# Walking through an antibody interface with a DUF6455 protein

The target is a DUF6455 domain-containing protein from Yoonia sediminilitoris, and the sequence used here may be just one domain of it. The site is mostly helical, with aromatic and aliphatic side chains alongside charged ones. The binder is an antibody Fv.

Target: MKPMGEPRKHYWQVLKMANATGTPLQAAFEDGDLGSADFADLITKCQRCPQPEKCSVILDRVRKLPDTPDFCPNRETYARLRRQA

Starting design: VH: EVKLLESGGGLVQPGGSQKLSCAASGFKFLFFIDSWVRQAPGKGLEWIGEIIVLNLYINYTPSLKDKFIISRDNAKNTLYLQMSKVRSEDTALYYCARQVSLDTIYWGQGTTLTVSS VL: DIVMTQAAFSNPVTLGTSASISCRSSKSLIEDDGFVNLYWYLQKPGQSPQLLIYQGSKRASGVPDRFSSSGSGTDFTLRISRVEAEDVGVYYCAQDLDDHSTFGGGTKLEIK

Co-folded model of the target and the binder:
Amino acid sequence: MKPMGEPRKHYWQVLKMANATGTPLQAAFEDGDLGSADFADLITKCQRCPQPEKCSVILDRVRKLPDTPDFCPNRETYARLRRQA
Amino acid sequence: EVKLLESGGGLVQPGGSQKLSCAASGFKFLFFIDSWVRQAPGKGLEWIGEIIVLNLYINYTPSLKDKFIISRDNAKNTLYLQMSKVRSEDTALYYCARQVSLDTIYWGQGTTLTVSS
Amino acid sequence: DIVMTQAAFSNPVTLGTSASISCRSSKSLIEDDGFVNLYWYLQKPGQSPQLLIYQGSKRASGVPDRFSSSGSGTDFTLRISRVEAEDVGVYYCAQDLDDHSTFGGGTKLEIK
């Protein structure tokens, strides 16, 4: 059983991954495409990430990614938000 | 151009209640972590608590959680610290802080609470 | 609670030389995924605190490269090369490994 990560840490990881993949979280929130519950869900899914060390290494190494890594539990949500922008 | 301004300090009787405010202006970010930190005269910094992501997560120093309530009015972009049953050891300079990214934290100048005897 | 321990004073230093400030935590601040939960703050006389180092060794926005931090799990050192008069103040280490942060007692940097 894998322990969940801390909300503060994964809050920043969600924002870093969104920025790296060009996912417009603030604009989506302002436009109504992402609500408060949806944002909380991004954090909760990130807390259960199967590869948190790999995610940290990637985000420390690069400022931009062409797409969300396959292991990221928020991959589909980030892709949807980019399409809706 | 961004600014945090604490207010609501002053002289309070022991056993009383007080509500401190931190008004934020000039910020364009919707996602941040707001915190309260205090500093008793001649002493070091003491973290009180934080509020994350539009009131979704609120954390406190365990020994202080029954004394303090942190809240935000998101429409007014204002952070609050409600204190109850104040004692002389609550005399301190109270700072608010806003973290907008991993590497950037803004601080107010603080408001002083003095608990008289 | 995780206890962060610092000496109250550093050895006084001459301007232009290096200073080191030590911090010890009661528990390892390195998570299983390598994330380091150590932070350094400076509070200059009469001023609010400011962030210097986050995530163990990364410099905050606007912090000169003469500030660096290193350490292992429970023992951390902030190093200031080419100390300047503006570096005077109290340096705090802090952790946020748990759901709440704790500060060390602070170390006052003194210039000869």

Numbering runs sequentially along each chain, without an antibody numbering scheme. Binder residues carry VH or VL, and unprefixed residues belong to the target. Every structure and outcome here is computed, and none is measured. Each candidate is made from, and compared with, the best design so far, called the parent sequence.

At the outset, VH loops lie against the target's Tyr11, Trp12 and Phe29, while acidic residues from both chains meet Arg8 and Lys9.

## Aspartate at VH 50, phenylalanine at VH 102

There is reason to expect that aspartate in place of VH Glu50, with phenylalanine in place of VH Leu102, weakens binding. The shorter acid still pairs with Arg8, and the ring covers Trp12 and Lys16 as leucine does. However, VH Phe31 leaves Phe29, and VH Val53 leaves Tyr11 and Phe39. This loosening may be the cost, though neither mutation is isolated.

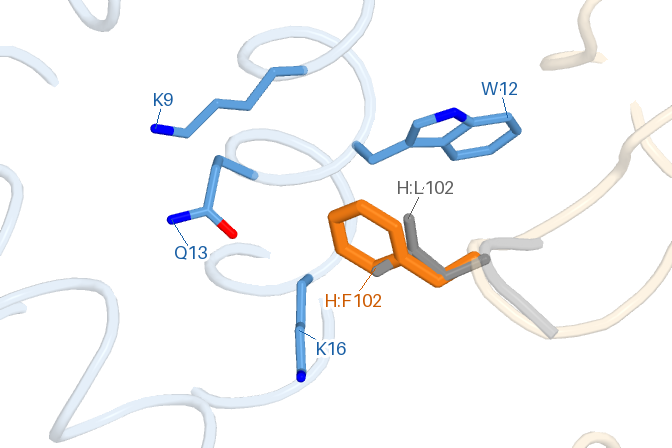
Phenylalanine in place of VH Leu102 near Trp12 and Lys16, with the old side chain gray, the new one orange and target residues blue. Only one of the repeated predictions is pictured each time, with dashes for its possible hydrogen bonds; the text counts only contacts that most of the models share.

## Asparagine at VH 57, methionine at VH 101

Asparagine in place of VH Tyr57, with methionine in place of VH Ser101, presumably makes a binder inferior to the parent sequence. Tyrosine rests on Pro7 and Ile43, whereas asparagine finds no steady partner. Methionine, like serine, only grazes Trp12. The lost packing is a possible cause, but the two effects cannot be separated.

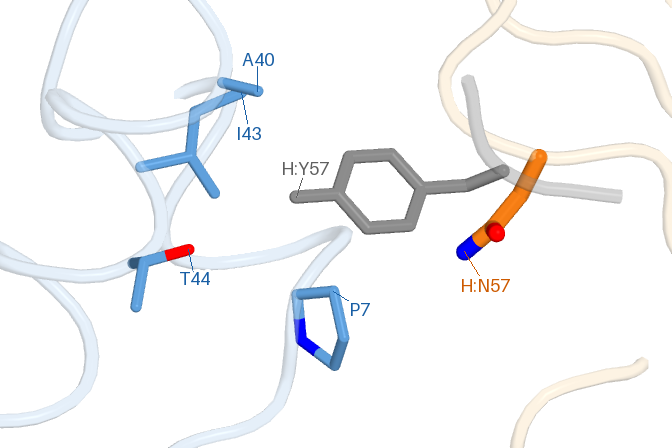
Asparagine in place of VH Tyr57, with Pro7 and Ile43.

## Leucine at VH 101

With leucine in place of VH Ser101, predicted affinity holds steady, and the parent sequence stays. Both residues only brush Trp12, so the added hydrophobic bulk apparently finds little to bury.

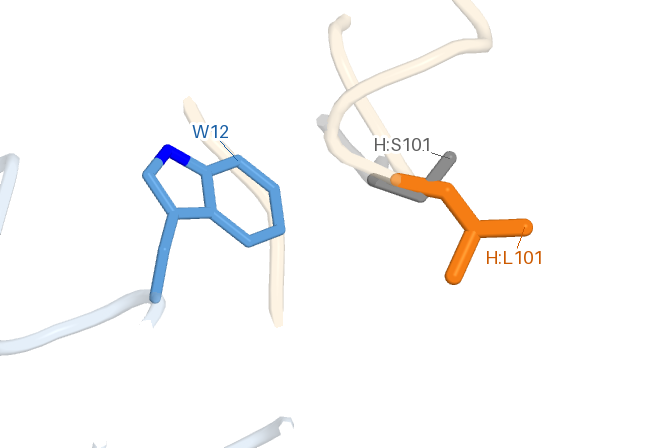
Leucine in place of VH Ser101, with Trp12.

## Asparagine at VH 30

Introduce asparagine in place of VH Leu30 and the model gives a decline in binding. The backbone hydrogen bond to Gln26 survives, but packing shifts from Glu30 to Phe29, and VH Lys28 loses its own backbone bond to Gln26. Leucine may seat this stretch of loop better than a polar amide can.

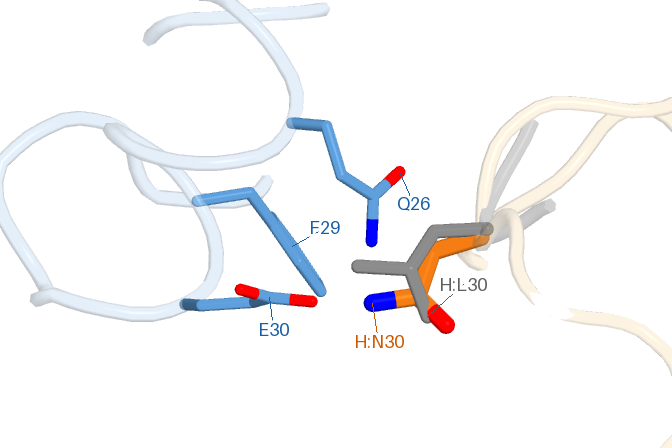
Asparagine in place of VH Leu30, with Gln26, Phe29 and Glu30.

## Phenylalanine at VH 102, lysine at VL 97

With phenylalanine in place of VH Leu102 and lysine in place of VL Leu97, the modelled binder appears to hold less tightly. The ring only skims Trp12 and Lys16, where leucine packs, and lysine forms no salt bridge with nearby Glu6. Both candidates carrying this phenylalanine fall short, but each has a second mutation.

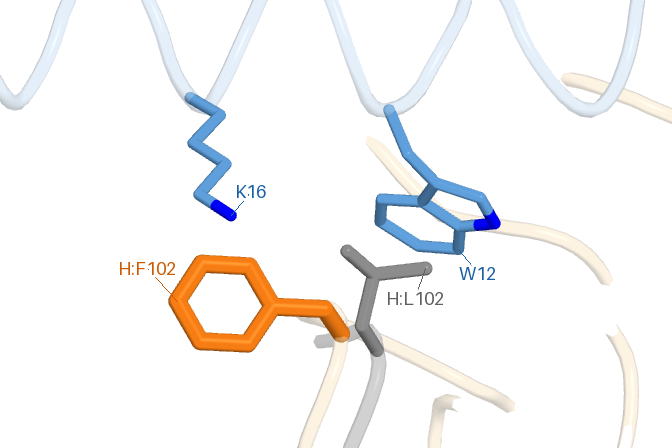
Phenylalanine in place of VH Leu102, with Trp12 and Lys16.

## Tyrosine at VH 31, methionine at VH 57, asparagine at VL 33

Together, tyrosine in place of VH Phe31, methionine in place of VH Tyr57 and asparagine in place of VL Asp33 are expected to make binding far weaker. Phenylalanine nestles among Tyr11, Leu15, Leu25, Gln26, Phe29 and Phe39, but tyrosine packs only against Phe39. Methionine keeps Ile43 and loses Pro7, while neutral asparagine gives up the salt bridge to Lys9. The damage could come from any of them.

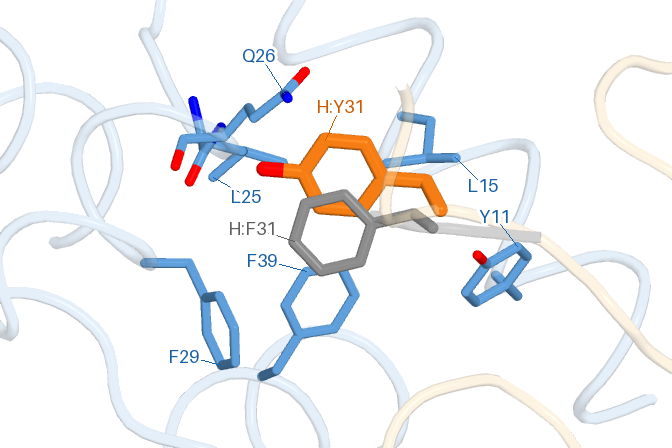
Tyrosine in place of VH Phe31, with Tyr11, Leu15, Leu25, Phe29 and Phe39.

## Aspartate at VL 31, glutamate at VL 33

Aspartate in place of VL Glu31, with glutamate in place of VL Asp33, is predicted to make a superior binder. Both positions lose their salt bridges to Lys9, but the longer VL Glu33 hydrogen-bonds to His10. VL Asn37 and VL Asp96 gain hydrogen bonds to Lys9, the latter through the backbone, and VL Phe35 reaches Gln13. This broader network plausibly outweighs the lost charge pairs. Both mutations enter the parent sequence.

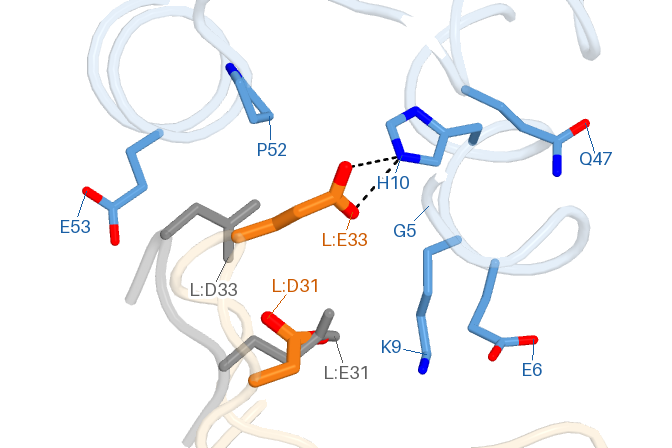
Aspartate in place of VL Glu31 and glutamate in place of VL Asp33, with Lys9, His10 and Pro52.

## Tyrosine at VH 31

For the variant with only tyrosine in place of VH Phe31, predicted affinity declines. Tyrosine gains Tyr11 packing and a hydrogen bond to the Leu25 backbone, but loses Phe29. A hydroxyl must shed water to enter a hydrophobic pocket, and the new bond probably does not repay that cost.

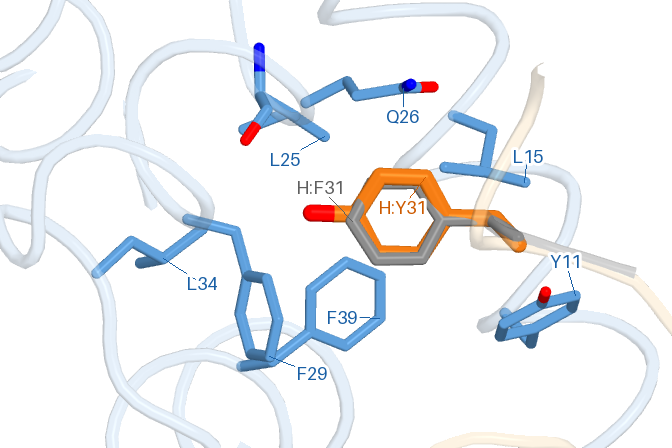
Tyrosine in place of VH Phe31, with Tyr11, Leu25 and Phe29.

## Tyrosine at VL 37

Put tyrosine in place of VL Asn37 and computed binding drops. The hydrogen bond to Lys9 disappears, as does the one from VL Glu33 to His10, although VL Asp31 and VL Glu33 now form salt bridges with Lys9. Some VH packing on Phe39 and Ile43 also goes. The compact amide seems to support an arrangement that the bulky ring disturbs.

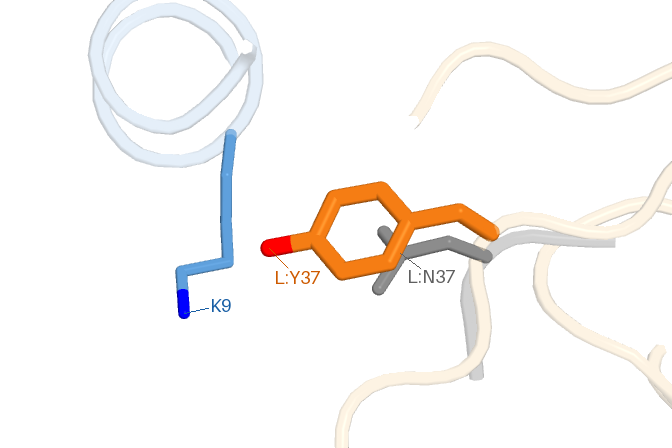
Tyrosine in place of VL Asn37, with Lys9.

## Leucine at VH 55

With leucine in place of VH Asn55, the modelled binder appears to grip more tightly. Neither residue touches the target steadily. Elsewhere, VL Asp31 gains a salt bridge to Lys9, while VH Leu56 leaves Phe39 and VH Tyr57 leaves Ile43. These contacts do not clearly explain the gain. The leucine is carried forward.

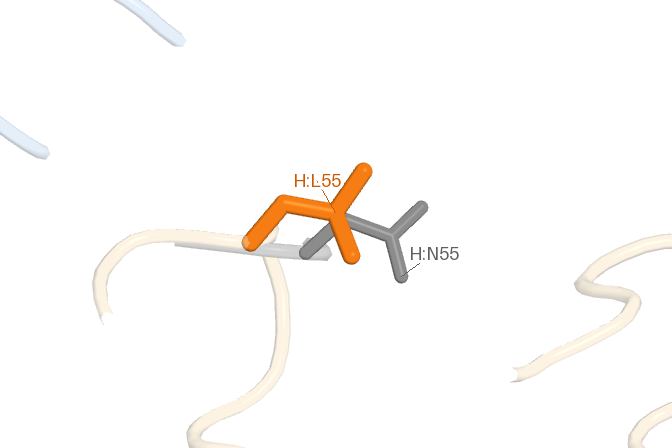
Leucine in place of VH Asn55, with no target residue close enough to draw.

## Glutamine at VH 29, glycine at VH 57, serine at VL 98

There is reason to expect stronger binding from glutamine in place of VH Phe29, glycine in place of VH Tyr57 and serine in place of VL Asp98. Serine removes a negative charge close to Glu6, which plausibly relieves repulsion. Glutamine, like phenylalanine, only grazes Gln26. Glycine gives up Pro7, so that contact is dispensable in this setting. No single mutation can take the credit, and all three join the parent sequence.

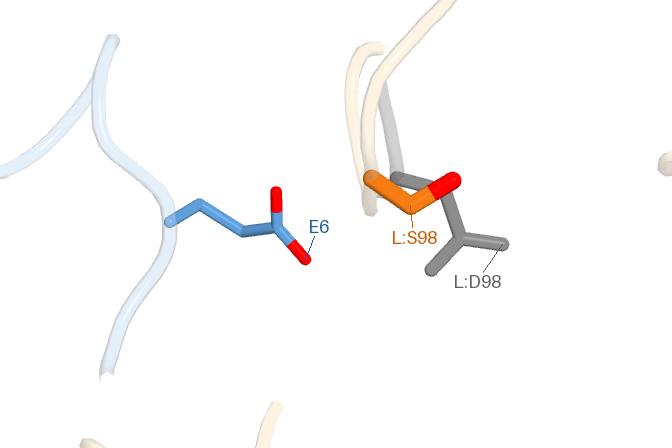
Serine in place of VL Asp98, with Glu6.

## Tyrosine at VH 52, asparagine at VL 34, glutamine at VL 35

Tyrosine in place of VH Ile52, asparagine in place of VL Gly34 and glutamine in place of VL Phe35 presumably leave the binder inferior to the parent sequence. Tyrosine adds a hydrogen bond to the Arg8 backbone, and asparagine adds one to Glu53. But glutamine loses Gln13, VL Asn37 releases Lys9, and VH Val53 loses its backbone bond to Tyr11. The new bonds may come at the expense of better ones.

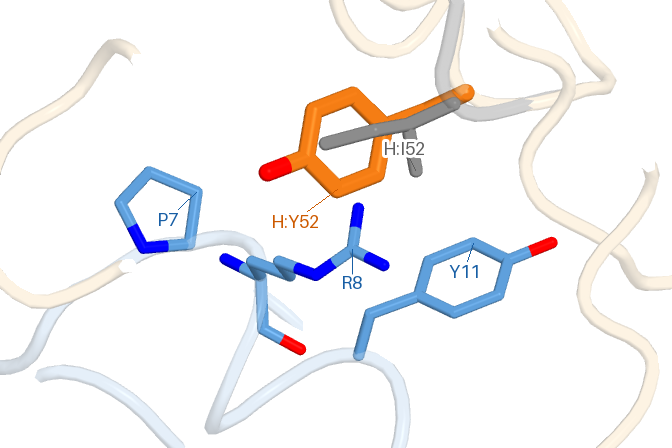
Tyrosine in place of VH Ile52, with Arg8 and Tyr11.

## Isoleucine at VH 55

With isoleucine in place of VH Leu55, predicted affinity is about level, and leucine stays. In the current parent sequence, leucine packs against Tyr11, Ala40 and Ile43. Isoleucine does likewise and adds Phe39, suggesting that this nonpolar patch accepts either shape.

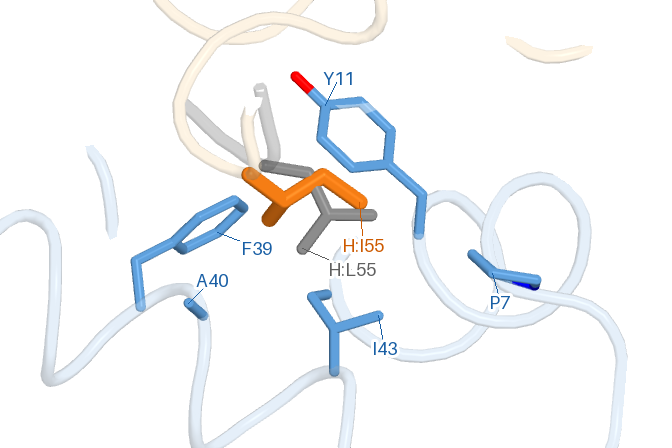
Isoleucine in place of VH Leu55, with Tyr11, Phe39, Ala40 and Ile43.

## Leucine at VH 100

Introduce leucine in place of VH Val100 and the prediction shows no real shift in binding. Both sit at the fringe of Trp12, and VH Phe31 loses its Tyr11 packing without evident cost. Valine stays.

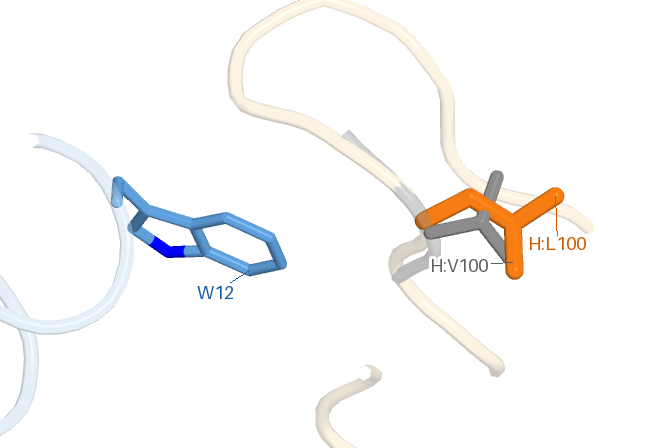
Leucine in place of VH Val100, with Trp12.

## Valine at VH 54, serine at VH 55, isoleucine at VH 100

With valine in place of VH Leu54, serine in place of VH Leu55 and isoleucine in place of VH Val100, the modelled binder appears to hold about as tightly. Valine keeps Phe29 but trades Phe39 for Ser36, and isoleucine remains peripheral. Serine abandons the nonpolar patch, yet VH Leu56 moves onto Tyr11 and Ile43, perhaps compensating. None is carried forward.

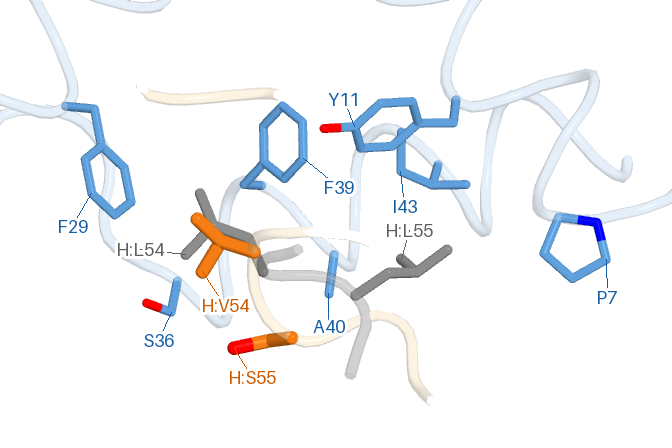
Valine in place of VH Leu54 and serine in place of VH Leu55, with Tyr11, Phe29, Ser36 and Ile43.

## Tryptophan at VH 102, glycine at VL 58

Tryptophan in place of VH Leu102, with glycine in place of VL Lys58, is expected to make binding neither stronger nor weaker. Tryptophan extends the packing from Trp12 to Leu15, Lys16 and Asn19. Glycine removes both a salt bridge to Asp60 and a like-charge encounter with Lys16. Gains and losses may cancel, and the parent sequence stays.

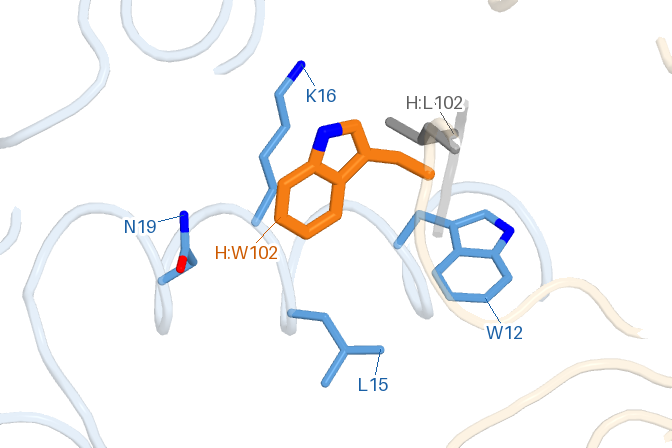
Tryptophan in place of VH Leu102, with Trp12, Leu15, Lys16 and Asn19.

## Threonine at VH 28

Threonine in place of VH Lys28 presumably leaves the binder on par with the parent sequence, so lysine stays. The hydrogen bond to Gln26 uses the backbone, which likely explains why either side chain serves.

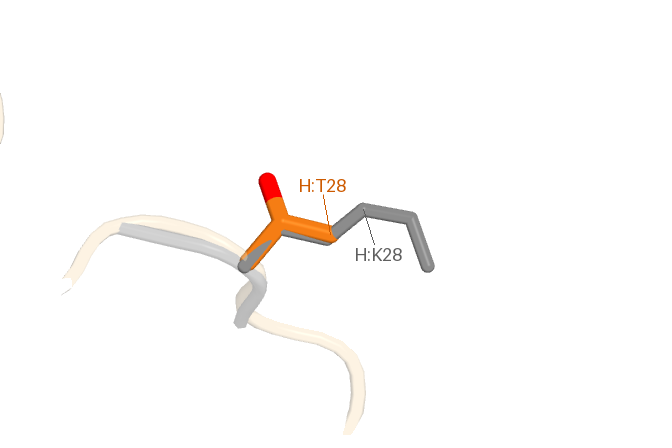
Threonine in place of VH Lys28, with no target residue close enough to draw.

## The resulting design

The best design carries VH Gln29, VH Leu55, VH Gly57, VL Asp31, VL Glu33 and VL Ser98. It is predicted to bind far better than the starting design, with a confidently modelled interface.

Final design: VH: EVKLLESGGGLVQPGGSQKLSCAASGFKQLFFIDSWVRQAPGKGLEWIGEIIVLLLGINYTPSLKDKFIISRDNAKNTLYLQMSKVRSEDTALYYCARQVSLDTIYWGQGTTLTVSS VL: DIVMTQAAFSNPVTLGTSASISCRSSKSLIDDEGFVNLYWYLQKPGQSPQLLIYQGSKRASGVPDRFSSSGSGTDFTLRISRVEAEDVGVYYCAQDLSDHSTFGGGTKLEIK

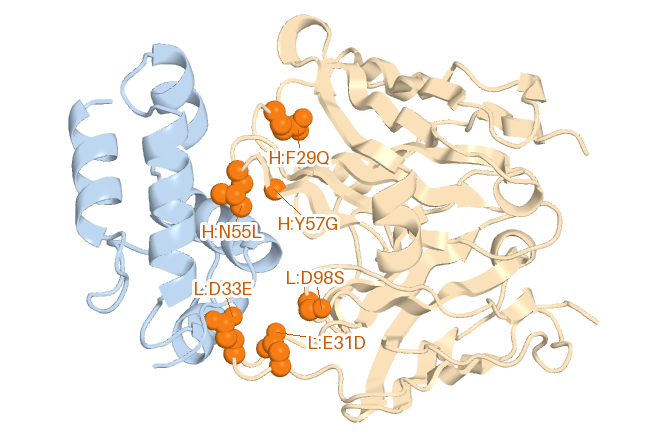
The whole final complex, with the target pale blue, the binder pale orange and side chains that differ from the start as orange spheres.

## What this target wants

On the hydrophobic face, the predictions favor phenylalanine at VH 31, in the pocket lined by Leu15, Leu25, Phe29 and Phe39, with leucine beside it at VH 30. Aliphatic residues at VH 33 and along VH 52 to 55 cover the area around Tyr11, and leucine or isoleucine suits VH 55. VH Gln99 and VH Leu102 cover Trp12.

On the charged face, they favor acids at VH 50 and VL 96 for Arg8, aspartate at VL 31 and asparagine at VL 37 for Lys9, and glutamate at VL 33 for His10. A neutral residue at VL 98 is probably preferable beside Glu6.

The predictions discourage tyrosine at VH 31 or VL 37 and asparagine at VH 30, and less certainly phenylalanine at VH 102. The substitutions at VH 28, 100 and 101 offer no gain. An extra hydrogen bond or salt bridge is no guarantee of better predicted binding, especially when neighboring contacts are lost to make it.